Mutating an antibody Fv against a putative endonuclease

The starting design is an antibody Fv modelled against a mostly helical surface of a putative endonuclease from the Terrabacteria group.

Target sequence, possibly a single domain: MAEKFYFYVLHCADNTLYAGYTVDLEKRFLAHSNGQGAKYTRIKTRQPLQLIYSESYPTKSLAMQREYQFKQLTRSEKENFLATKNVYFNDNKIKKR

Starting design: VH: QVQLVQSGAEVKKPGASVKVSCKAFGYTFTNYVLHWVRQAPGQGLEWVGWIVPRNGKTNYAQKFQGRVTMTRDTSISTAYMELSRLRSDDTAVYYCARQFGPYTAFGIWGQGTMVTVSS VL: DIQMTQSPSSVSASVGDRVTIACRASESVLLDVNWYQQRPGKAPQLLIYAAFELQSGVPSRFSGSGSGTDFTLTINSLQPEDFATYYCQQVVKAPYTFGGGTKLEIK

Co-folded model of the target and the binder:
Amino acid sequence: MAEKFYFYVLHCADNTLYAGYTVDLEKRFLAHSNGQGAKYTRIKTRQPLQLIYSESYPTKSLAMQREYQFKQLTRSEKENFLATKNVYFNDNKIKKR
Amino acid sequence: QVQLVQSGAEVKKPGASVKVSCKAFGYTFTNYVLHWVRQAPGQGLEWVGWIVPRNGKTNYAQKFQGRVTMTRDTSISTAYMELSRLRSDDTAVYYCARQFGPYTAFGIWGQGTMVTVSS
Amino acid sequence: DIQMTQSPSSVSASVGDRVTIACRASESVLLDVNWYQQRPGKAPQLLIYAAFELQSGVPSRFSGSGSGTDFTLTINSLQPEDFATYYCQQVVKAPYTFGGGTKLEIK
Repeated sequence: MAEKFYFYVLHCADNTLYAGYTVDLEKRFLAHSNGQGAKYTRIKTRQPLQLIYSESYPTKSLAMQREYQFKQLTRSEKENFLATKNVYFNDNKIKKR
Repeated sequence: QVQLVQSGAEVKKPGASVKVSCKAFGYTFTNYVLHWVRQAPGQGLEWVGWIVPRNGKTNYAQKFQGRVTMTRDTSISTAYMELSRLRSDDTAVYYCARQFGPYTAFGIWGQGTMVTVSS
Repeated sequence: DIQMTQSPSSVSASVGDRVTIACRASESVLLDVNWYQQRPGKAPQLLIYAAFELQSGVPSRFSGSGSGTDFTLTINSLQPEDFATYYCQQVVKAPYTFGGGTKLEIK
């Protein structure tokens, strides 16, 4: 197992959540933060972003399956998942400015 | 030295409520999710729900939604599970269990509390 | 809800045997499977988490494998203390369902 494959979650300034997959968390987060990431996160009212959660997997397939499963969750279910990982966030703490 | 100590056995009539306590020792109570699991005599394990002690957030299995309430008192490192409108098929041993770090795995269990519901 | 189907429901074996217990999920649970051992009258004890990770203090004769929907617990060279009931559990999403259990009995 030479490589790690990451599932990750961003909290956007408009209180939306973005989930993704990458081989390099730092590079991918920087790309998102610089407006060079996903179309979804380029929207000005969604900036700034916060990387709030990540998991590593031994294969690409497993990381992508986690991403897919997370994306199928309702917002309440996503918050419950994050809570079991000790990830908490408050809608009022991230402002558009 | 990490342990969970639960309240003693209860005998209840149908329609009553029961409140089981789970006191934590040897760790920072607010840093770990607590789960409740039950086991009817001779049967398998059934997940009831969890509570996040830091903020009181809960999540219940739908089977128990509306009948179960999980609370905690952080000042005494104690979690509670209350089950209302008891019926005979609620007869079970009720366990609290601590989540293991960032993994959703139950590494520390209370000794269990037998709740008997009989008419 | 994700169903966890555990097989066999019971197995009879001798000290020194190799035993394999299977657990099948109704949908992918990735690596988010735990295994527990329960002796009569006792609380369950965690053996394996994340499908293959041994909990601290668990003997190396226990091992877990699988991913996605099909998982196994293997006990190499059974010891007298291994005769107990074993449960798998998925923890990918609530409710965190258990398998029906496998009772391992001495032959």

All structures here are predicted, and every binding outcome is computed from them rather than measured. H: and L: mark the binder's heavy and light chains, target residues have no prefix, and each chain is numbered sequentially.

On the heavy side, H:W50 rests against N80 and T84, H:V52 against Y88, and H:K57 against N80 and A83, with a hydrogen bond to N80. H:Q99 hydrogen-bonds to the backbone of T84, while the backbones of H:N31 and H:P102 bond to N86 and K85, respectively. On the light side, L:S28 hydrogen-bonds to Q65 and Q69, L:L30 lies across Q65, R66 and Q69, L:L31 meets L62, and L:D32 forms a salt bridge with R66.

What does H:K57→D do?

Prediction: Computed binding goes down, and lysine stays. The variant cannot be placed reliably, but the short, negative aspartate probably cannot reproduce lysine's reach across A83 and its bond to N80.

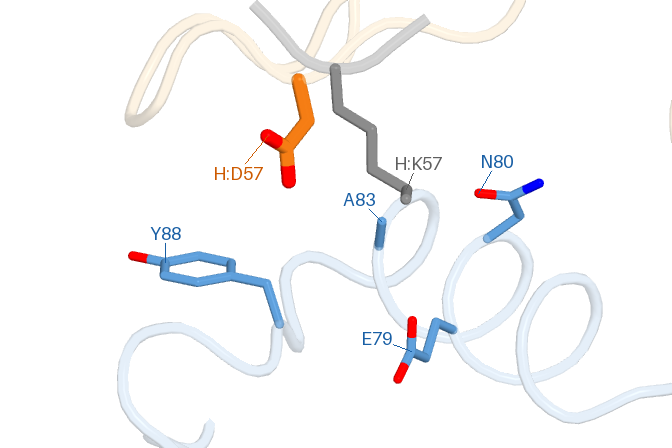
H:K57→D near N80 and A83, with the old side chain gray, the new one orange and target residues blue. Each close-up shows one of several predicted models, with close polar atoms joined by dashes; some don't hold up in repeat predictions, and the text doesn't count them.

How does H:P102→T fare in CDR-H3?

Prediction: It is predicted to strengthen binding and is kept. Threonine retains the backbone hydrogen bond to K85 and also packs against that residue. The benefit may come from this contact or from freeing the loop of proline's rigid ring.

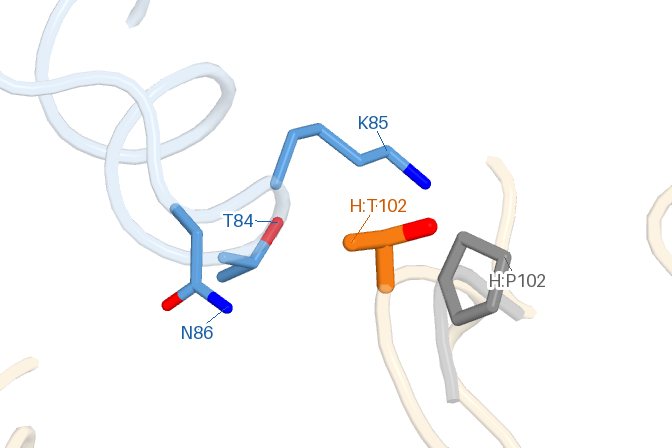
H:P102→T beside T84, K85 and N86.

What follows from L:L30→K in CDR-L1?

Prediction: Predicted affinity falls sharply, so leucine remains. In the best design so far, it lies against L62, Q65, R66 and Q69. Lysine's contacts are uncertain, but a positive charge beside R66 plausibly suits this helix face less than a nonpolar side chain does.

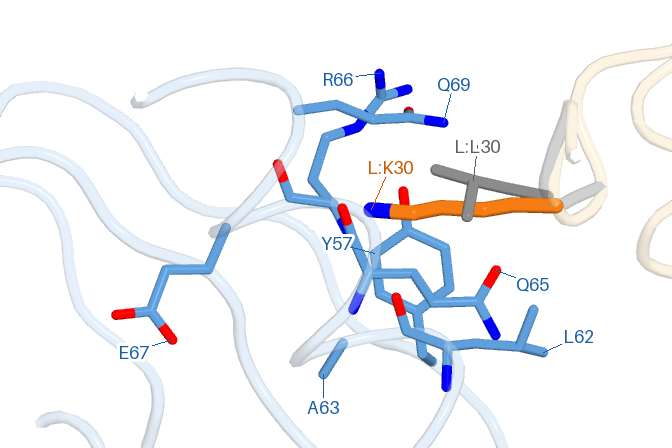
L:L30→K overlaid on the earlier pose, near L62, Q65, R66 and Q69.

What if H:W50→S and H:V52→L are combined in CDR-H2?

Prediction: The pair is expected to reduce affinity greatly and is dropped. No dependable pose emerges. Serine presumably cannot cover N80 and T84 as tryptophan's broad ring does, though leucine might also fit poorly where valine meets Y88.

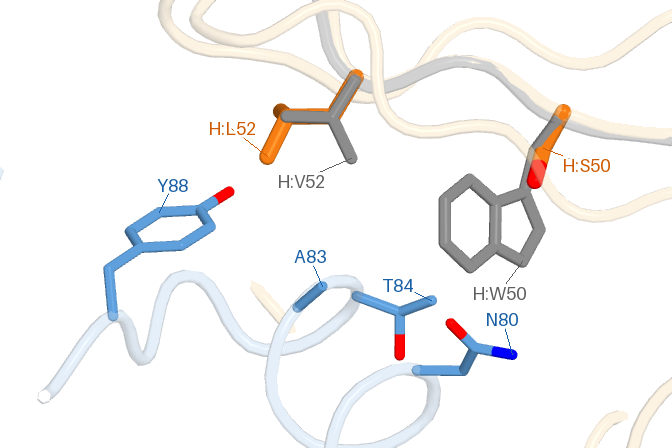
H:W50→S and H:V52→L overlaid on the earlier pose, near N80, A83, T84 and Y88.

How do H:N55→H and H:Q99→D fare together?

Prediction: They are predicted to weaken binding, and neither is kept. H:N55 only grazes Y88, whereas H:Q99 bonds to the T84 backbone. Aspartate is shorter and lacks glutamine's hydrogen-bond donor, making it a suspect, but the new geometry is unresolved and either mutation could be responsible.

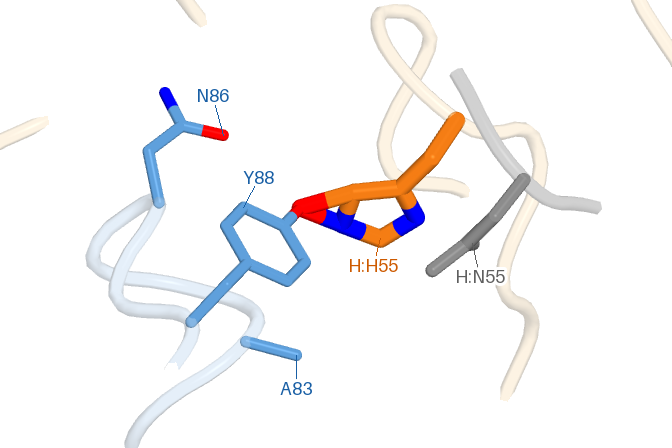
H:N55→H near A83, N86 and Y88.

What about H:W50→K with L:L30→W?

Prediction: Computed binding goes down steeply, and both are discarded. The model gives no trustworthy placement. Lysine may forfeit the ring's packing against N80 and T84, while tryptophan may crowd leucine's site between L62 and Q69.

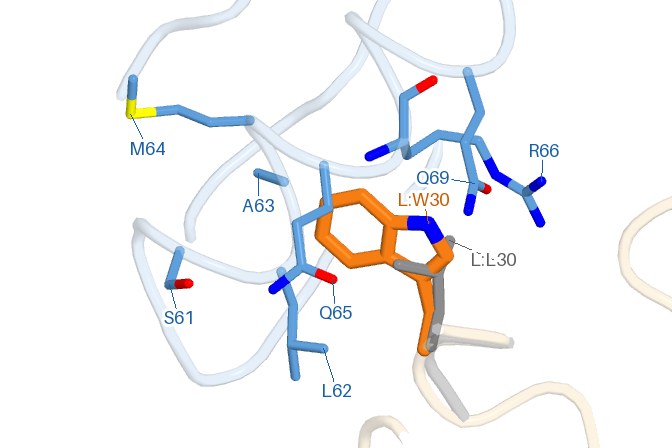
L:L30→W overlaid on the earlier pose, near L62, Q65, R66 and Q69.

What does L:V92→H do in CDR-L3?

Prediction: It is predicted to be deleterious and is set aside. Valine only brushes R66 and Q69. Histidine's position is uncertain, but its larger ring may not fit beside them.

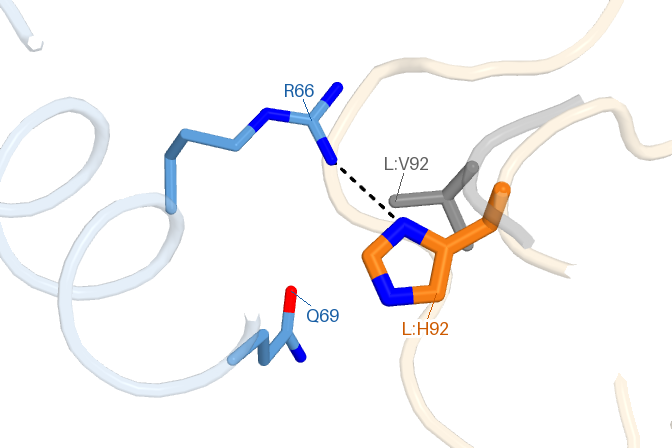
L:V92→H beside R66 and Q69.

What happens when H:T102→Y accompanies L:S28→N?

Prediction: The pair is predicted to be neutral and is not adopted. Asparagine preserves serine's hydrogen bonds to Q65 and Q69, while tyrosine loses the backbone bond and most contact with K85. Unless asparagine compensates, this suggests that replacing proline at H:102 matters more than packing against K85.

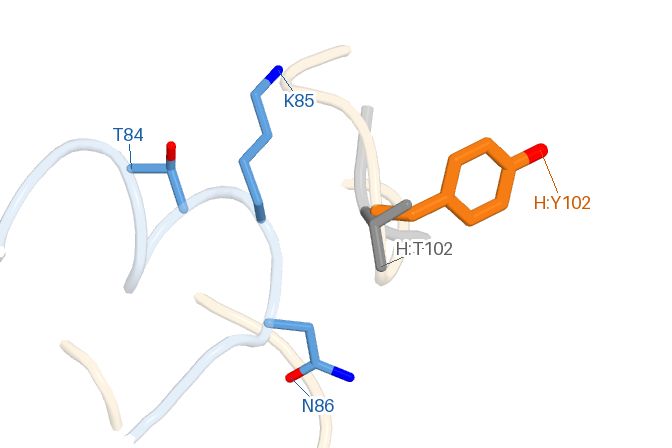
H:T102→Y beside T84, K85 and N86.

How does H:R54→W fare in CDR-H2?

Prediction: Predicted affinity is about unchanged, and arginine stays. Both side chains lean on Y88. Tryptophan also reaches R97, and H:N31 gains a hydrogen bond to R97, yet these additions bring no clear advantage.

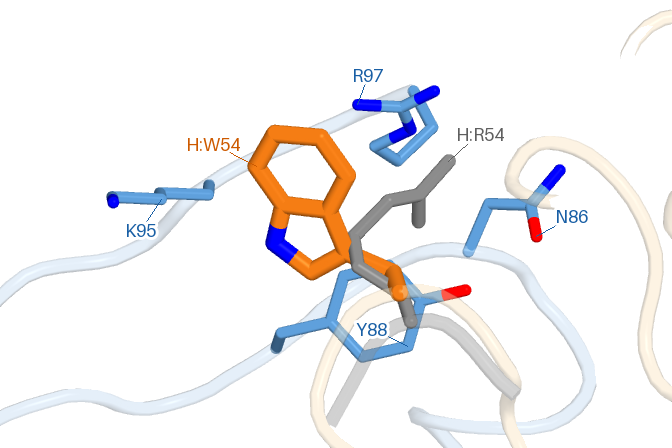
H:R54→W near N86, Y88, K95 and R97.

And H:R54→T at the same position?

Prediction: It is predicted to weaken binding greatly and is rejected. Its contacts cannot be read with confidence. Arginine and tryptophan both offer Y88 a large, flat group, so threonine probably lacks the necessary reach and surface.

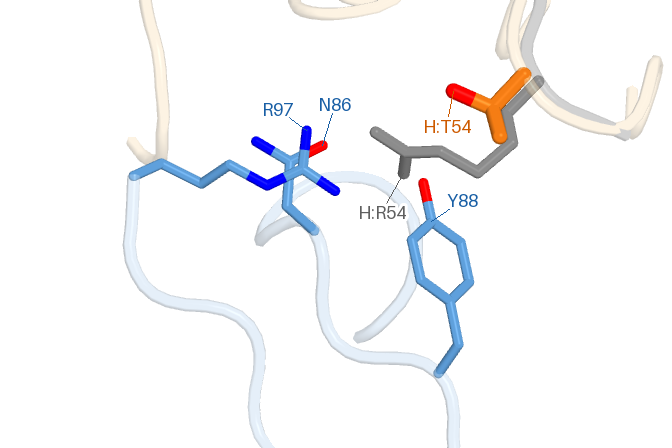
H:R54→T near N86, Y88 and R97.

What comes of H:G56→A with L:V92→T?

Prediction: Predicted affinity rises, and both join the best design so far. H:56 has no stable target contact before or after, and threonine skims R66 and Q69 just as the similarly sized valine does. The contacts do not explain the gain or show which mutation supplies it.

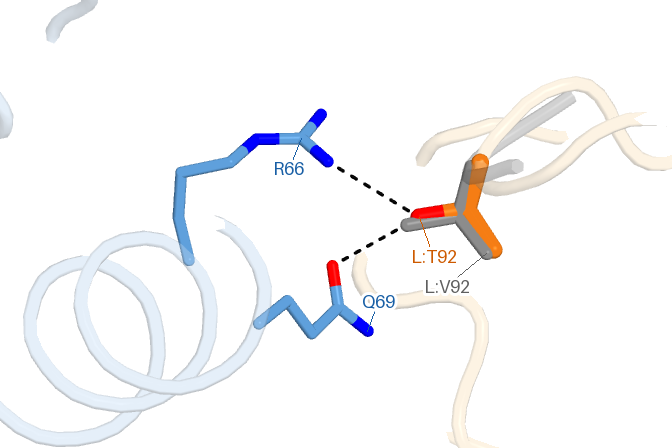
L:V92→T beside R66 and Q69.

What does H:V33→L do in CDR-H1?

Prediction: It is expected to enhance affinity and is carried forward. Valine scarcely reaches A83 and T84, while the longer leucine settles against T84, plausibly filling a gap. Elsewhere, L:L30 gains contact with Y57, and H:N31 loses its backbone bond to N86.

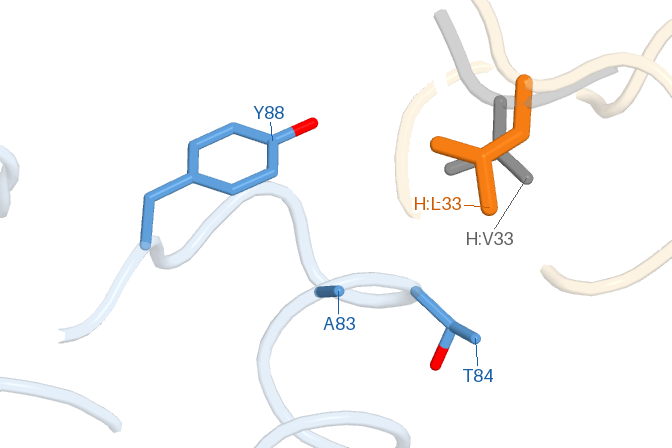
H:V33→L near A83, T84 and Y88.

What does L:V33→L do in CDR-L1?

Prediction: Computed binding holds about level, so valine remains. Neither side chain steadily touches the target. L:T92 gains hydrogen bonds to R66 and Q69, without evident benefit.

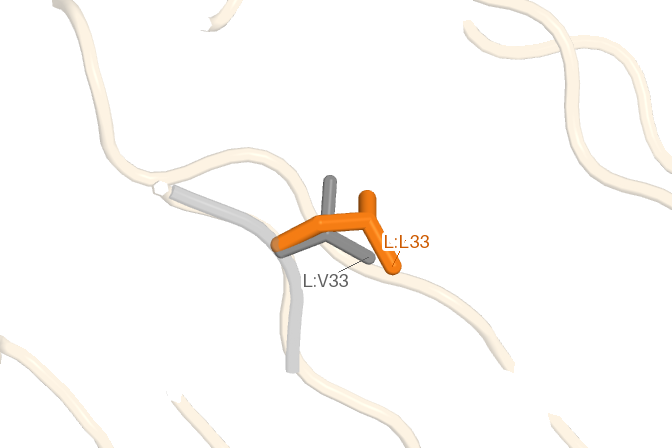
L:V33→L, with no target residue near enough to draw.

How does H:V52→T fare?

Prediction: It is predicted to be neutral and is not retained. Valine's packing against Y88 gives way to a glancing contact with A83, and L:L30 loses Y57. Neither lost contact appears essential.

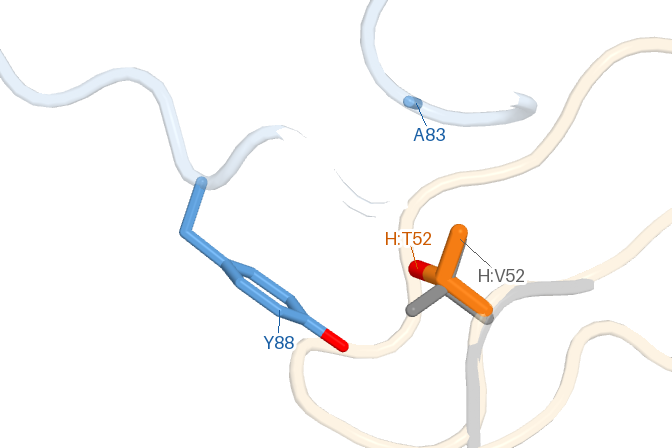
H:V52→T near A83 and Y88.

What follows from H:T104→V in CDR-H3?

Prediction: Computed binding goes up, and valine is kept. Threonine hardly meets T84, whereas valine packs against it. Swapping a hydroxyl for a methyl preserves the shape and probably better suits the nonpolar part of T84. Meanwhile, L:L30 loses contact with Q69.

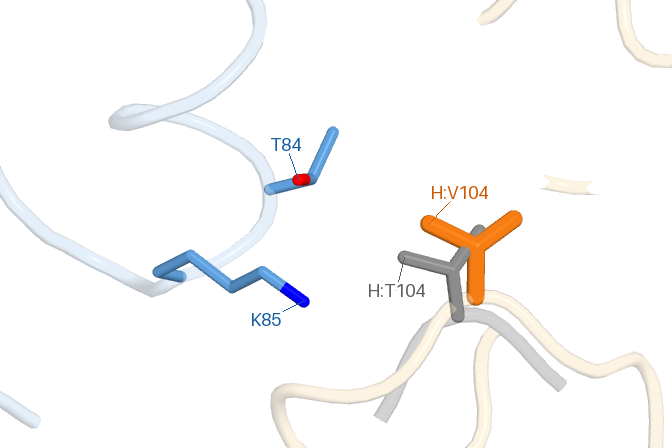
H:T104→V beside T84 and K85.

The best design overall carries H:V33→L, H:G56→A, H:P102→T, H:T104→V and L:V92→T. Its predicted binding is far stronger than the starting design's, although confidence in the modelled interface is only moderate.

Final design: VH: QVQLVQSGAEVKKPGASVKVSCKAFGYTFTNYLLHWVRQAPGQGLEWVGWIVPRNAKTNYAQKFQGRVTMTRDTSISTAYMELSRLRSDDTAVYYCARQFGTYVAFGIWGQGTMVTVSS VL: DIQMTQSPSSVSASVGDRVTIACRASESVLLDVNWYQQRPGKAPQLLIYAAFELQSGVPSRFSGSGSGTDFTLTINSLQPEDFATYYCQQVTKAPYTFGGGTKLEIK

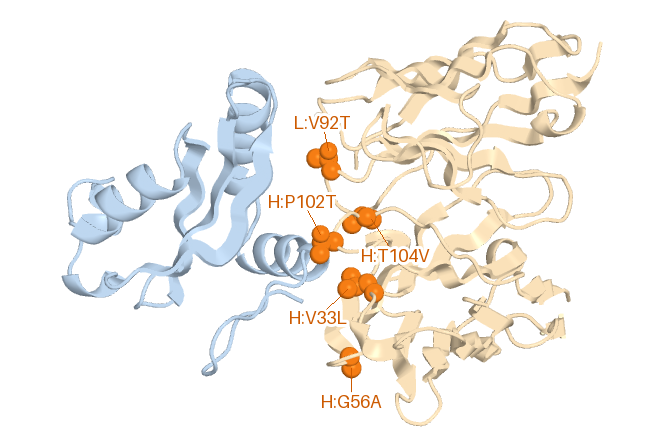
The final complex, with the target pale blue, the binder pale orange and side chains that differ from the start as orange spheres.

Against this target, the predictions favor nonpolar packing around T84, supplied by leucine at H:33, valine at H:104 and tryptophan at H:50. Hydrogen bonds surround that patch: H:K57 and H:N59 to N80, H:Q99 to the T84 backbone, and the H:T102 backbone to K85. A large side chain, arginine or tryptophan, is favored at H:54. In the light chain, the favored design sets leucines L:30 and L:31 against L62, a small polar residue at L:28 beside Q65 and Q69, and aspartate at L:32 opposite R66, though L:31 and L:32 are never varied.

The predictions disfavor aspartate at H:57, lysine at L:30, threonine at H:54 and histidine at L:92. Replacing H:W50 or H:Q99, or enlarging L:L30, also looks risky, on the weaker evidence of paired mutations.